The target was a DUF5678 domain-containing protein from Bacillales, possibly a single domain of it: MNWEDVRQAFPKHWVLIEATGAYTNGQSERILEEITPLKKFSNSPEAMRAYQEIHREEPNRELYVLHTSRKRPNIIEKKRVGVRR

The starting binder was a nanobody, numbered here sequentially along its chain: QVQLQESGGGLVQAGGSLRLSCAASGRSIDLRDMGWFRQAPGKEREFVAAIIEIDDRTYDADSVKGRFAISRDNAKNTVYLQMNSLKPEDTAVYYCAAVYGTPNPRGQEMYKYWGQGTQVTVSS

Folding the sequences together gives this model.
Amino acid sequence: MNWEDVRQAFPKHWVLIEATGAYTNGQSERILEEITPLKKFSNSPEAMRAYQEIHREEPNRELYVLHTSRKRPNIIEKKRVGVRR
Amino acid sequence: QVQLQESGGGLVQAGGSLRLSCAASGRSIDLRDMGWFRQAPGKEREFVAAIIEIDDRTYDADSVKGRFAISRDNAKNTVYLQMNSLKPEDTAVYYCAAVYGTPNPRGQEMYKYWGQGTQVTVSS
């Protein structure tokens, strides 16, 4: 699935997604070409808890918490999750 | 922790039906993806069916398509495998498995928690 497919499938939700195909462009933007939606929630605290549960056990999985109201993921790759540019 | 216990296995004649149950308990159990796997004597464990929490989408192995159906009852924290039109080739130990989330529900390596298994024997 791409991001628009996820938005259509789970409108108005917080989603925990896994990027199974992605690359970083020349502007440090992470472009998600293949996405698997893993979980959906009505609020961000629950979505973040789900992220942390997986990340604790499998820190190398490329996971994001996004609200499907976003038209674009707008992911900027710097170093890793938790660093603010 | 997650704990899984299969039940409902047994001996059945070819063409018959069985319903397997997987009683699940533990942290966030209602949010987990669930699968059924089986292992026949002398063979590697293989995928049978999975149900994905986010949208209740199901996956079936080609060898069981149209005969087996996975379902879940979140009120009871139980996952079922309805097995119809059973064949001697379906003889195996059946395992329930759980994972918080996976992009590959057919891959046994994705599942973190496993039950002890229940024997299904199909006679001709």

Every structure, and every gain, loss or neutral effect, was computed rather than measured.

In the first trial, introducing V99R into the binder impaired predicted binding. Val99, in CDR3, had no stable contact with the target, whereas arginine made a salt bridge to target Glu58. It also sat near the positive charge of target Arg61, and CDR1 lost salt bridges to target Lys39 and Glu53. Those costs probably outweighed the new pairing, and the starting design remained the running best.

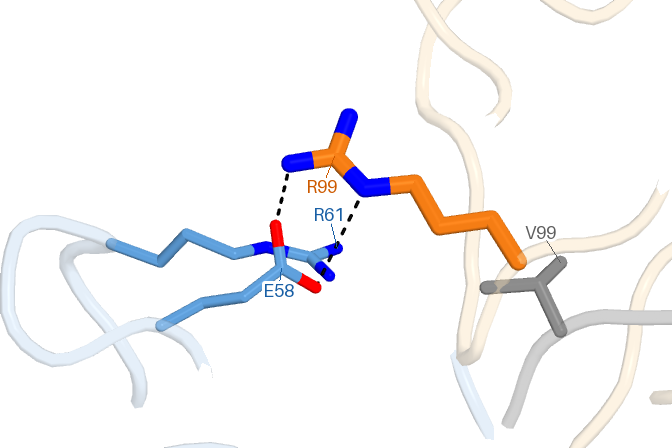
V99R, with the old side chain in gray, the new one in orange, and target Glu58 and Arg61 in blue. Only one of the repeated predictions is pictured each time, with dashes for its possible hydrogen bonds; the text follows the consensus of the predictions, so the two can differ.

In the second trial, predicted affinity following E53P turned out higher. The binder's Glu53, in CDR2, had formed a salt bridge with target Lys39, and proline packed against that lysine instead. The binder shifted, bringing its Leu31 onto the target's helical Ala50, Glu53 and Ile54, although binder Arg32 lost its salt bridge. Lysine has a long hydrocarbon stem beneath its charge, which may have suited a rigid, nonpolar ring. E53P was carried forward.

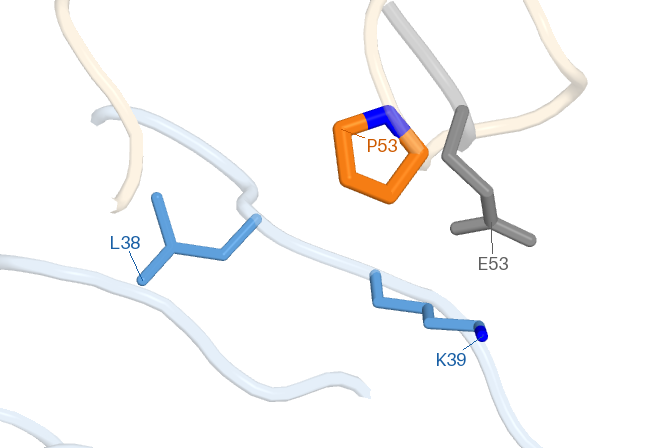
E53P beside target Leu38 and Lys39.

In the third trial's model, V99R/P103G appeared to leave the binder worse at binding. Binder Arg99 again paired with target Glu58 while lying close to target Arg61. Farther along CDR3, residue 103 only grazed target Thr36 as either proline or glycine. The binder's Tyr100 and Tyr113 lost hydrogen bonds to target Arg61 and Glu57, respectively. Neither replacement could be blamed alone, and the pair was dropped.

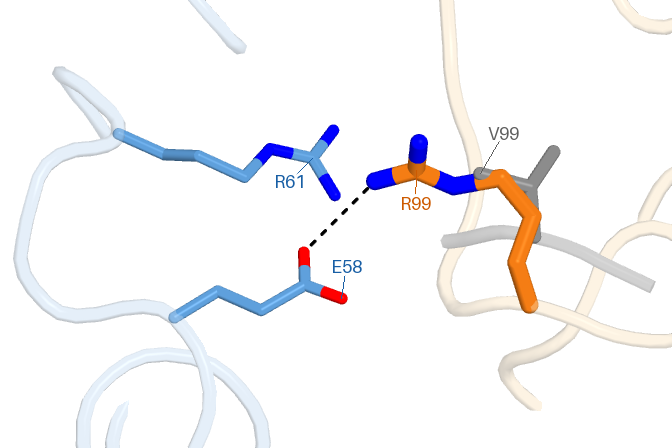
V99R with target Glu58 and Arg61.

Once D30S/V99R was introduced in the fourth trial, the modelled interaction weakened greatly. Asp30, in CDR1, had made a salt bridge with target Lys39, while serine offered a backbone hydrogen bond. Binder Arg99 found no lasting partner, and binder Tyr100 lost its hydrogen bond to target Arg61. Removing a negative charge beside the lysine may have contributed, but the trial did not separate the replacements.

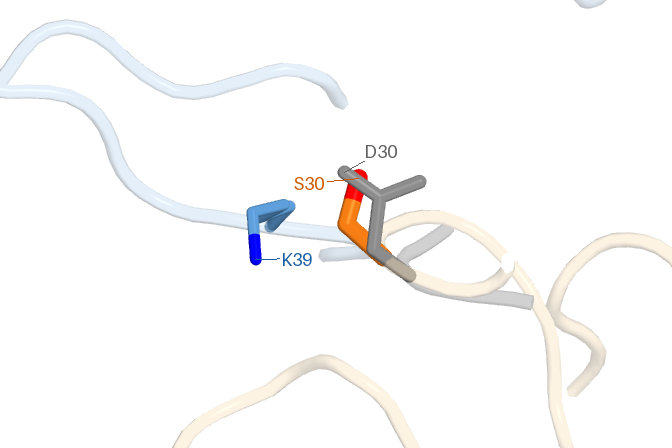
D30S next to target Lys39.

In the fifth trial's V99R/T102G variant, predicted recognition of the target was improved over the running best. Binder residue 99 had no steady contact before or after. Thr102, in CDR3, had brushed target Thr36, while glycine lay lightly against target Glu18, Thr36, Leu38 and Arg61. Polar contacts to target Glu57 and Arg61 were lost elsewhere, so the contacts did not readily explain the gain. Glycine, lacking a side chain, perhaps let the loop settle closer. Both replacements were kept.

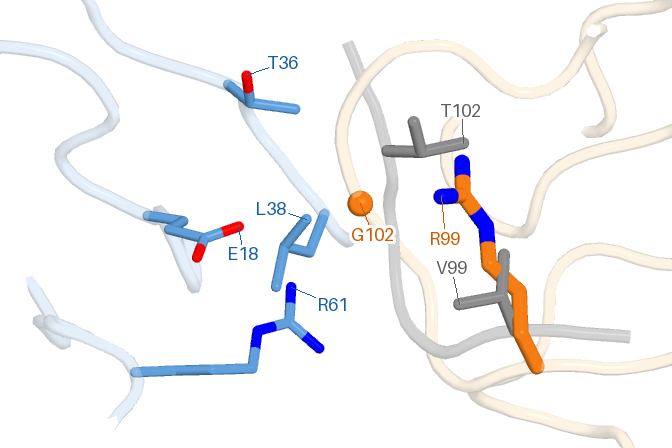
T102G and V99R with target Glu18, Thr36, Leu38 and Arg61.

When introduced in the sixth trial, D56G impaired predicted binding. Neither aspartate nor glycine at this CDR2 position held a contact with the target, so the interface offered no explanation. The binder kept Asp56.

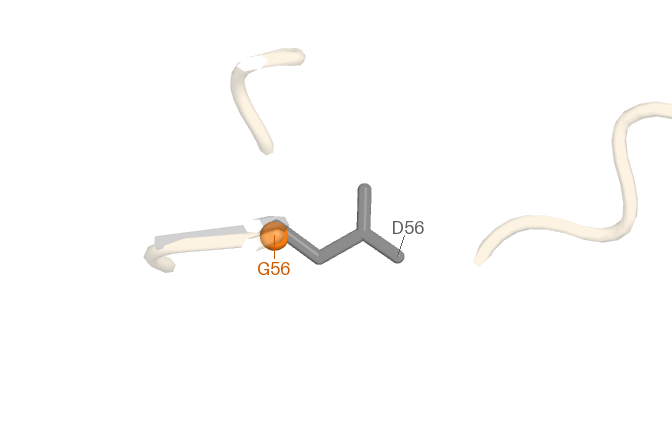
D56G, with no target residue near enough to be drawn.

In the seventh trial, computed affinity following R99A/G102T turned out far lower. Alanine at binder position 99 was as unengaged as arginine had been. Threonine at 102 returned to skimming only target Thr36, and binder Pro103 came away from target Thr20. Polar contacts to target Glu57 and Arg61 reappeared without rescuing the design, which suggested that the fit of CDR3 mattered more than those bonds.

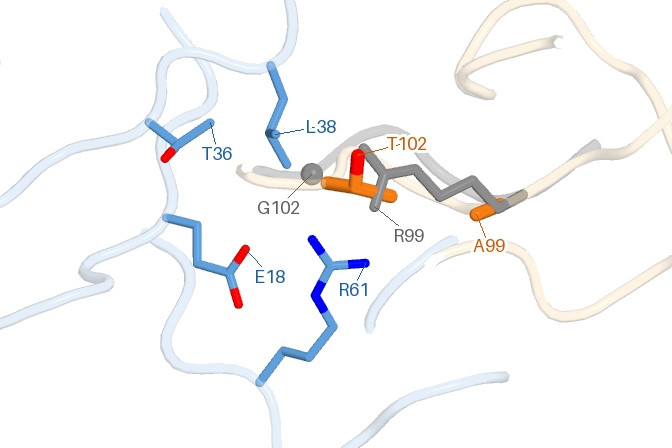
G102T and R99A with target Glu18, Thr36, Leu38 and Arg61.

In the eighth trial's model, G101S appeared to make the nanobody a better binder. Serine preserved the backbone hydrogen bond from this CDR3 position to target Arg61 and added packing against target Leu38. The binder's Ile54 also gained contact with target Lys40. A small side chain seemed to fill space that glycine had left empty, and G101S joined the running best.

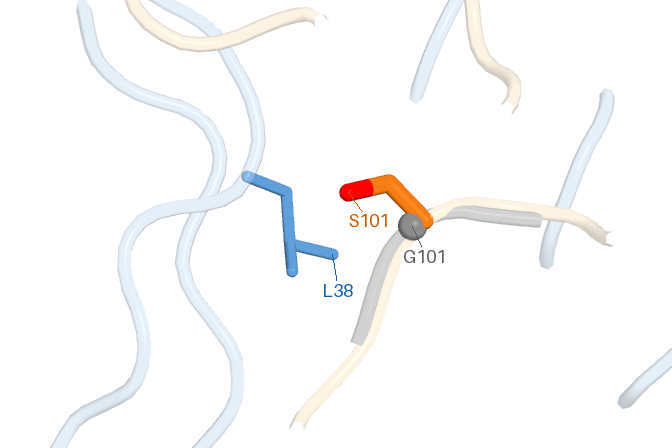
G101S beside target Leu38.

Once L31Y/I54Y was introduced in the ninth trial, the predicted interaction weakened sharply. Binder Leu31 had rested on the target helix. Binder Ile54, in CDR2, had packed against target Phe10 and the strand from Pro37 to Lys40, with a backbone-to-backbone hydrogen bond to Leu38. The variant could not be placed reliably, so its contacts were unknown. Tyrosine may have been too bulky at either site or at both.

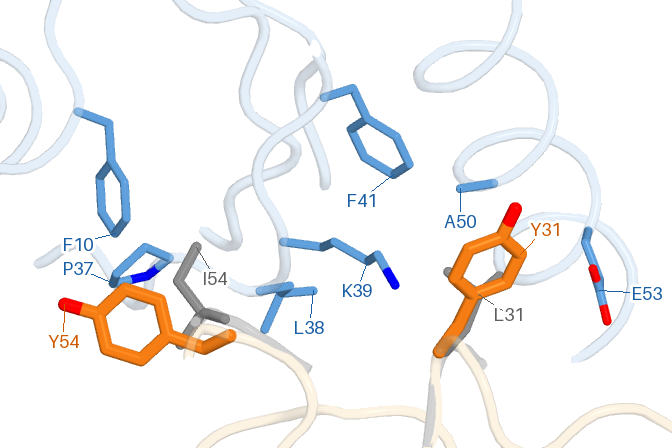
I54Y and L31Y with target Phe10, Pro37, Leu38, Lys39, Phe41, Ala50 and Glu53.

In the tenth trial's G102T variant, modelled recognition was far poorer than in the running best. Threonine still grazed target Leu38 and Arg61 but no longer reached target Glu18 or Thr36. Despite some gains elsewhere, binder Leu31 also slipped off target Ile54. This reversal isolated position 102 and supported a role for glycine in the earlier improvement. With such light contacts, its value probably lay in the loop shape it allowed.

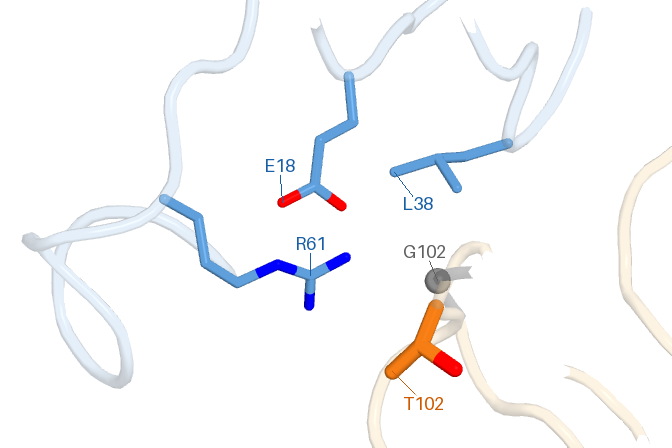
G102T near target Glu18, Leu38 and Arg61.

When introduced in the eleventh trial, D30S/I54P severely impaired predicted binding. Binder Asp30 had held target Lys39 through a salt bridge and a backbone hydrogen bond, and binder Ile54 had bonded to the backbone of target Leu38. No trustworthy arrangement emerged for the variant. Serine lacks the charge, while proline lacks a backbone amide hydrogen and fits poorly into strand pairing, so either could have been responsible.

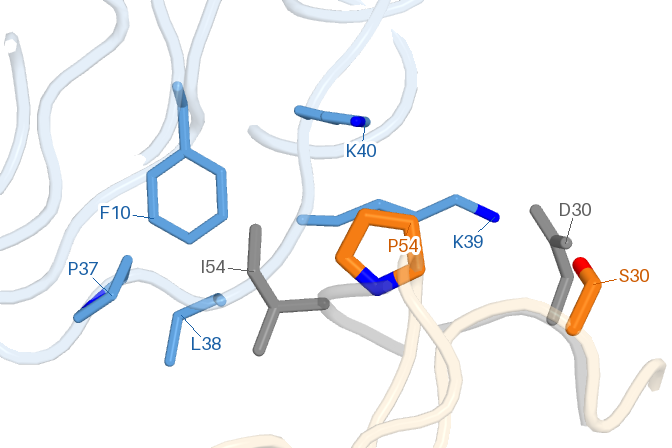
I54P and D30S, laid onto the earlier design's pose, with target Phe10 and Pro37 through Lys40.

In the twelfth trial, predicted affinity following P53N turned out much lower. Where the binder's proline had packed against target Lys39, asparagine made only glancing contact with that lysine and its neighbour Leu38. Binder Asp55 lost its salt bridge to target Lys40, and binder Leu31 left target Ile54. Proline had now outperformed both glutamate and asparagine, plausibly because it combined nonpolar packing with a restrained CDR2 backbone.

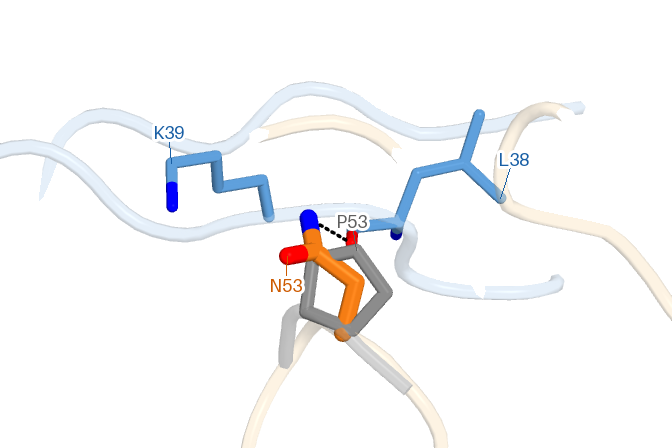
P53N beside target Leu38 and Lys39.

In the thirteenth trial's model, D30Y/I54L appeared to leave binding about the same. Binder Tyr30 packed against target Lys39 in place of aspartate's polar bonds. Binder Leu54 kept most of isoleucine's packing and the backbone bond to target Leu38, giving up only target Lys40. A similar aliphatic side chain and a different way of covering the lysine thus seemed tolerable, at least together. The running best did not change.

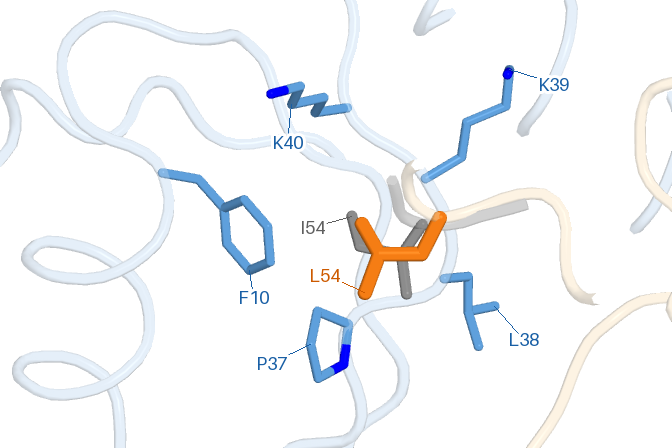
I54L against target Phe10 and Pro37 through Lys40.

Once R32T was introduced in the fourteenth trial, the predicted interaction persisted essentially unaltered. Arg32, in CDR1, had only brushed target Glu53 in the running best, and threonine made no stable contact. Binder Lys112 picked up a salt bridge with target Glu58, with no evident net benefit. Position 32 looked peripheral, and the replacement was not kept.

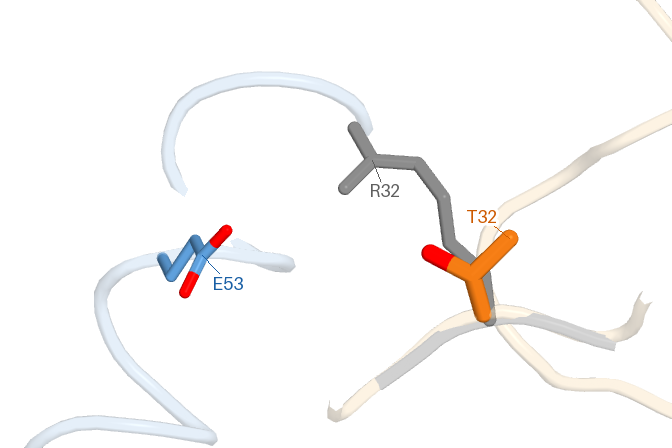
R32T near target Glu53.

In the fifteenth trial's S101I variant, computed recognition was poorer than in the running best. Isoleucine retained serine's contacts with target Leu38 and Arg61 and also reached target Ile54. However, binder Leu31 lost that same target residue, binder Pro53 left target Lys39, and binder Ile54 lost its backbone bond to target Leu38. The larger side chain apparently won local packing by displacing the other loops.

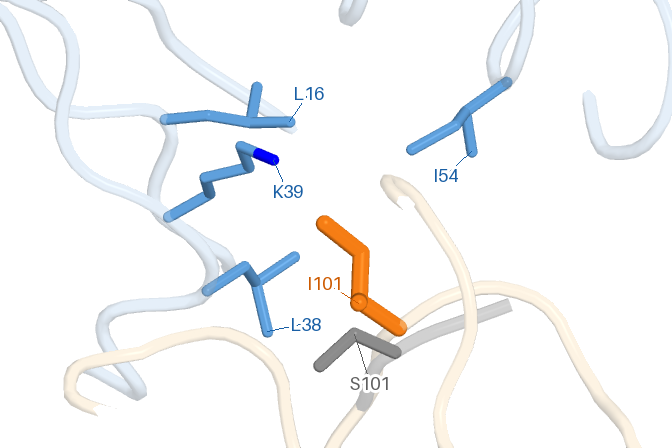
S101I among target Leu16, Leu38, Lys39 and Ile54.

When introduced in the sixteenth trial, P53L/D55L impaired predicted binding. Binder Leu53 still packed against target Lys39, while binder residue 55 exchanged its salt bridge with target Lys40 for contact with target Phe10. CDR1 gained polar contacts with the helix, but binder Leu31, Ile54 and Ser101 each lost some packing. The lost charge pair, the lost rigidity or both may have been to blame.

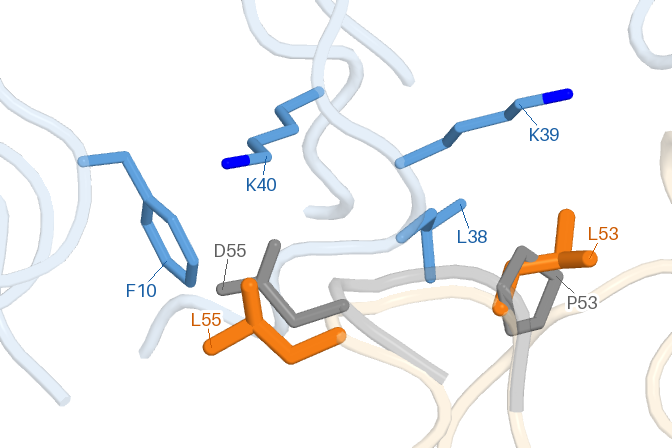
D55L and P53L with target Phe10, Leu38, Lys39 and Lys40.

In the seventeenth trial, modelled affinity following S101G/P103R turned out lower. Glycine at binder position 101 kept the bond to target Arg61 but gave up packing against target Leu38. Arginine at 103 touched target Thr20, whereas proline had covered target Thr36 as well, and binder Leu31 again lost target Ile54. Glycine had already fared worse than serine at 101, so the arginine's own effect remained uncertain.

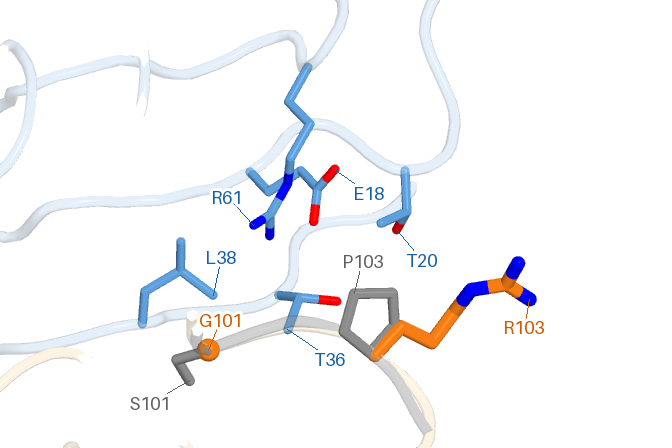
P103R and S101G with target Glu18, Thr20, Thr36, Leu38 and Arg61.

The overall best was the design from the eighth trial, carrying E53P/V99R/G101S/T102G. It had a confidently modelled interface and was predicted to bind far better than the start.

Its sequence was: QVQLQESGGGLVQAGGSLRLSCAASGRSIDLRDMGWFRQAPGKEREFVAAIIPIDDRTYDADSVKGRFAISRDNAKNTVYLQMNSLKPEDTAVYYCAARYSGPNPRGQEMYKYWGQGTQVTVSS

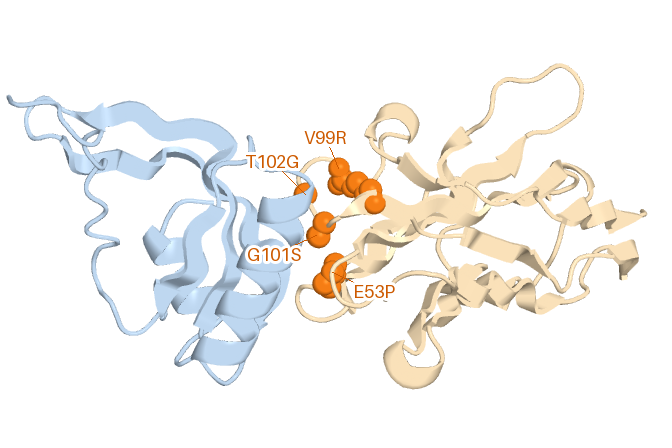
The final complex, with the target in pale blue, the binder in pale orange and the side chains that differ from the start as orange spheres.

Taken together, the predictions favored a binder that gripped the target strand from Pro37 to Lys40 while covering the nearby helix. In CDR2, that meant a rigid proline at 53 against target Lys39, an aliphatic residue at 54 with its backbone bonded to target Leu38, and aspartate at 55 paired with target Lys40. In CDR1, Asp30 also engaged target Lys39, although tyrosine was tolerated there alongside binder Leu54. The binder's Leu31 and Tyr100 covered the helix, though the tyrosine was never varied.

In CDR3, the predictions favored compact residues: serine at 101 over glycine or isoleucine, glycine at 102 over threonine, and a retained proline at 103 against target Thr20 and Thr36. Binder Arg99 was carried along with no demonstrated benefit of its own, while binder Asp56 did better than glycine despite having no steady contact. The models disfavored tyrosines at 31 and 54 together, proline at 54 with serine at 30, and the polar side chains tried at 53. An extra salt bridge or hydrophobic contact generally did not pay when it loosened the binder's hold on the strand and helix.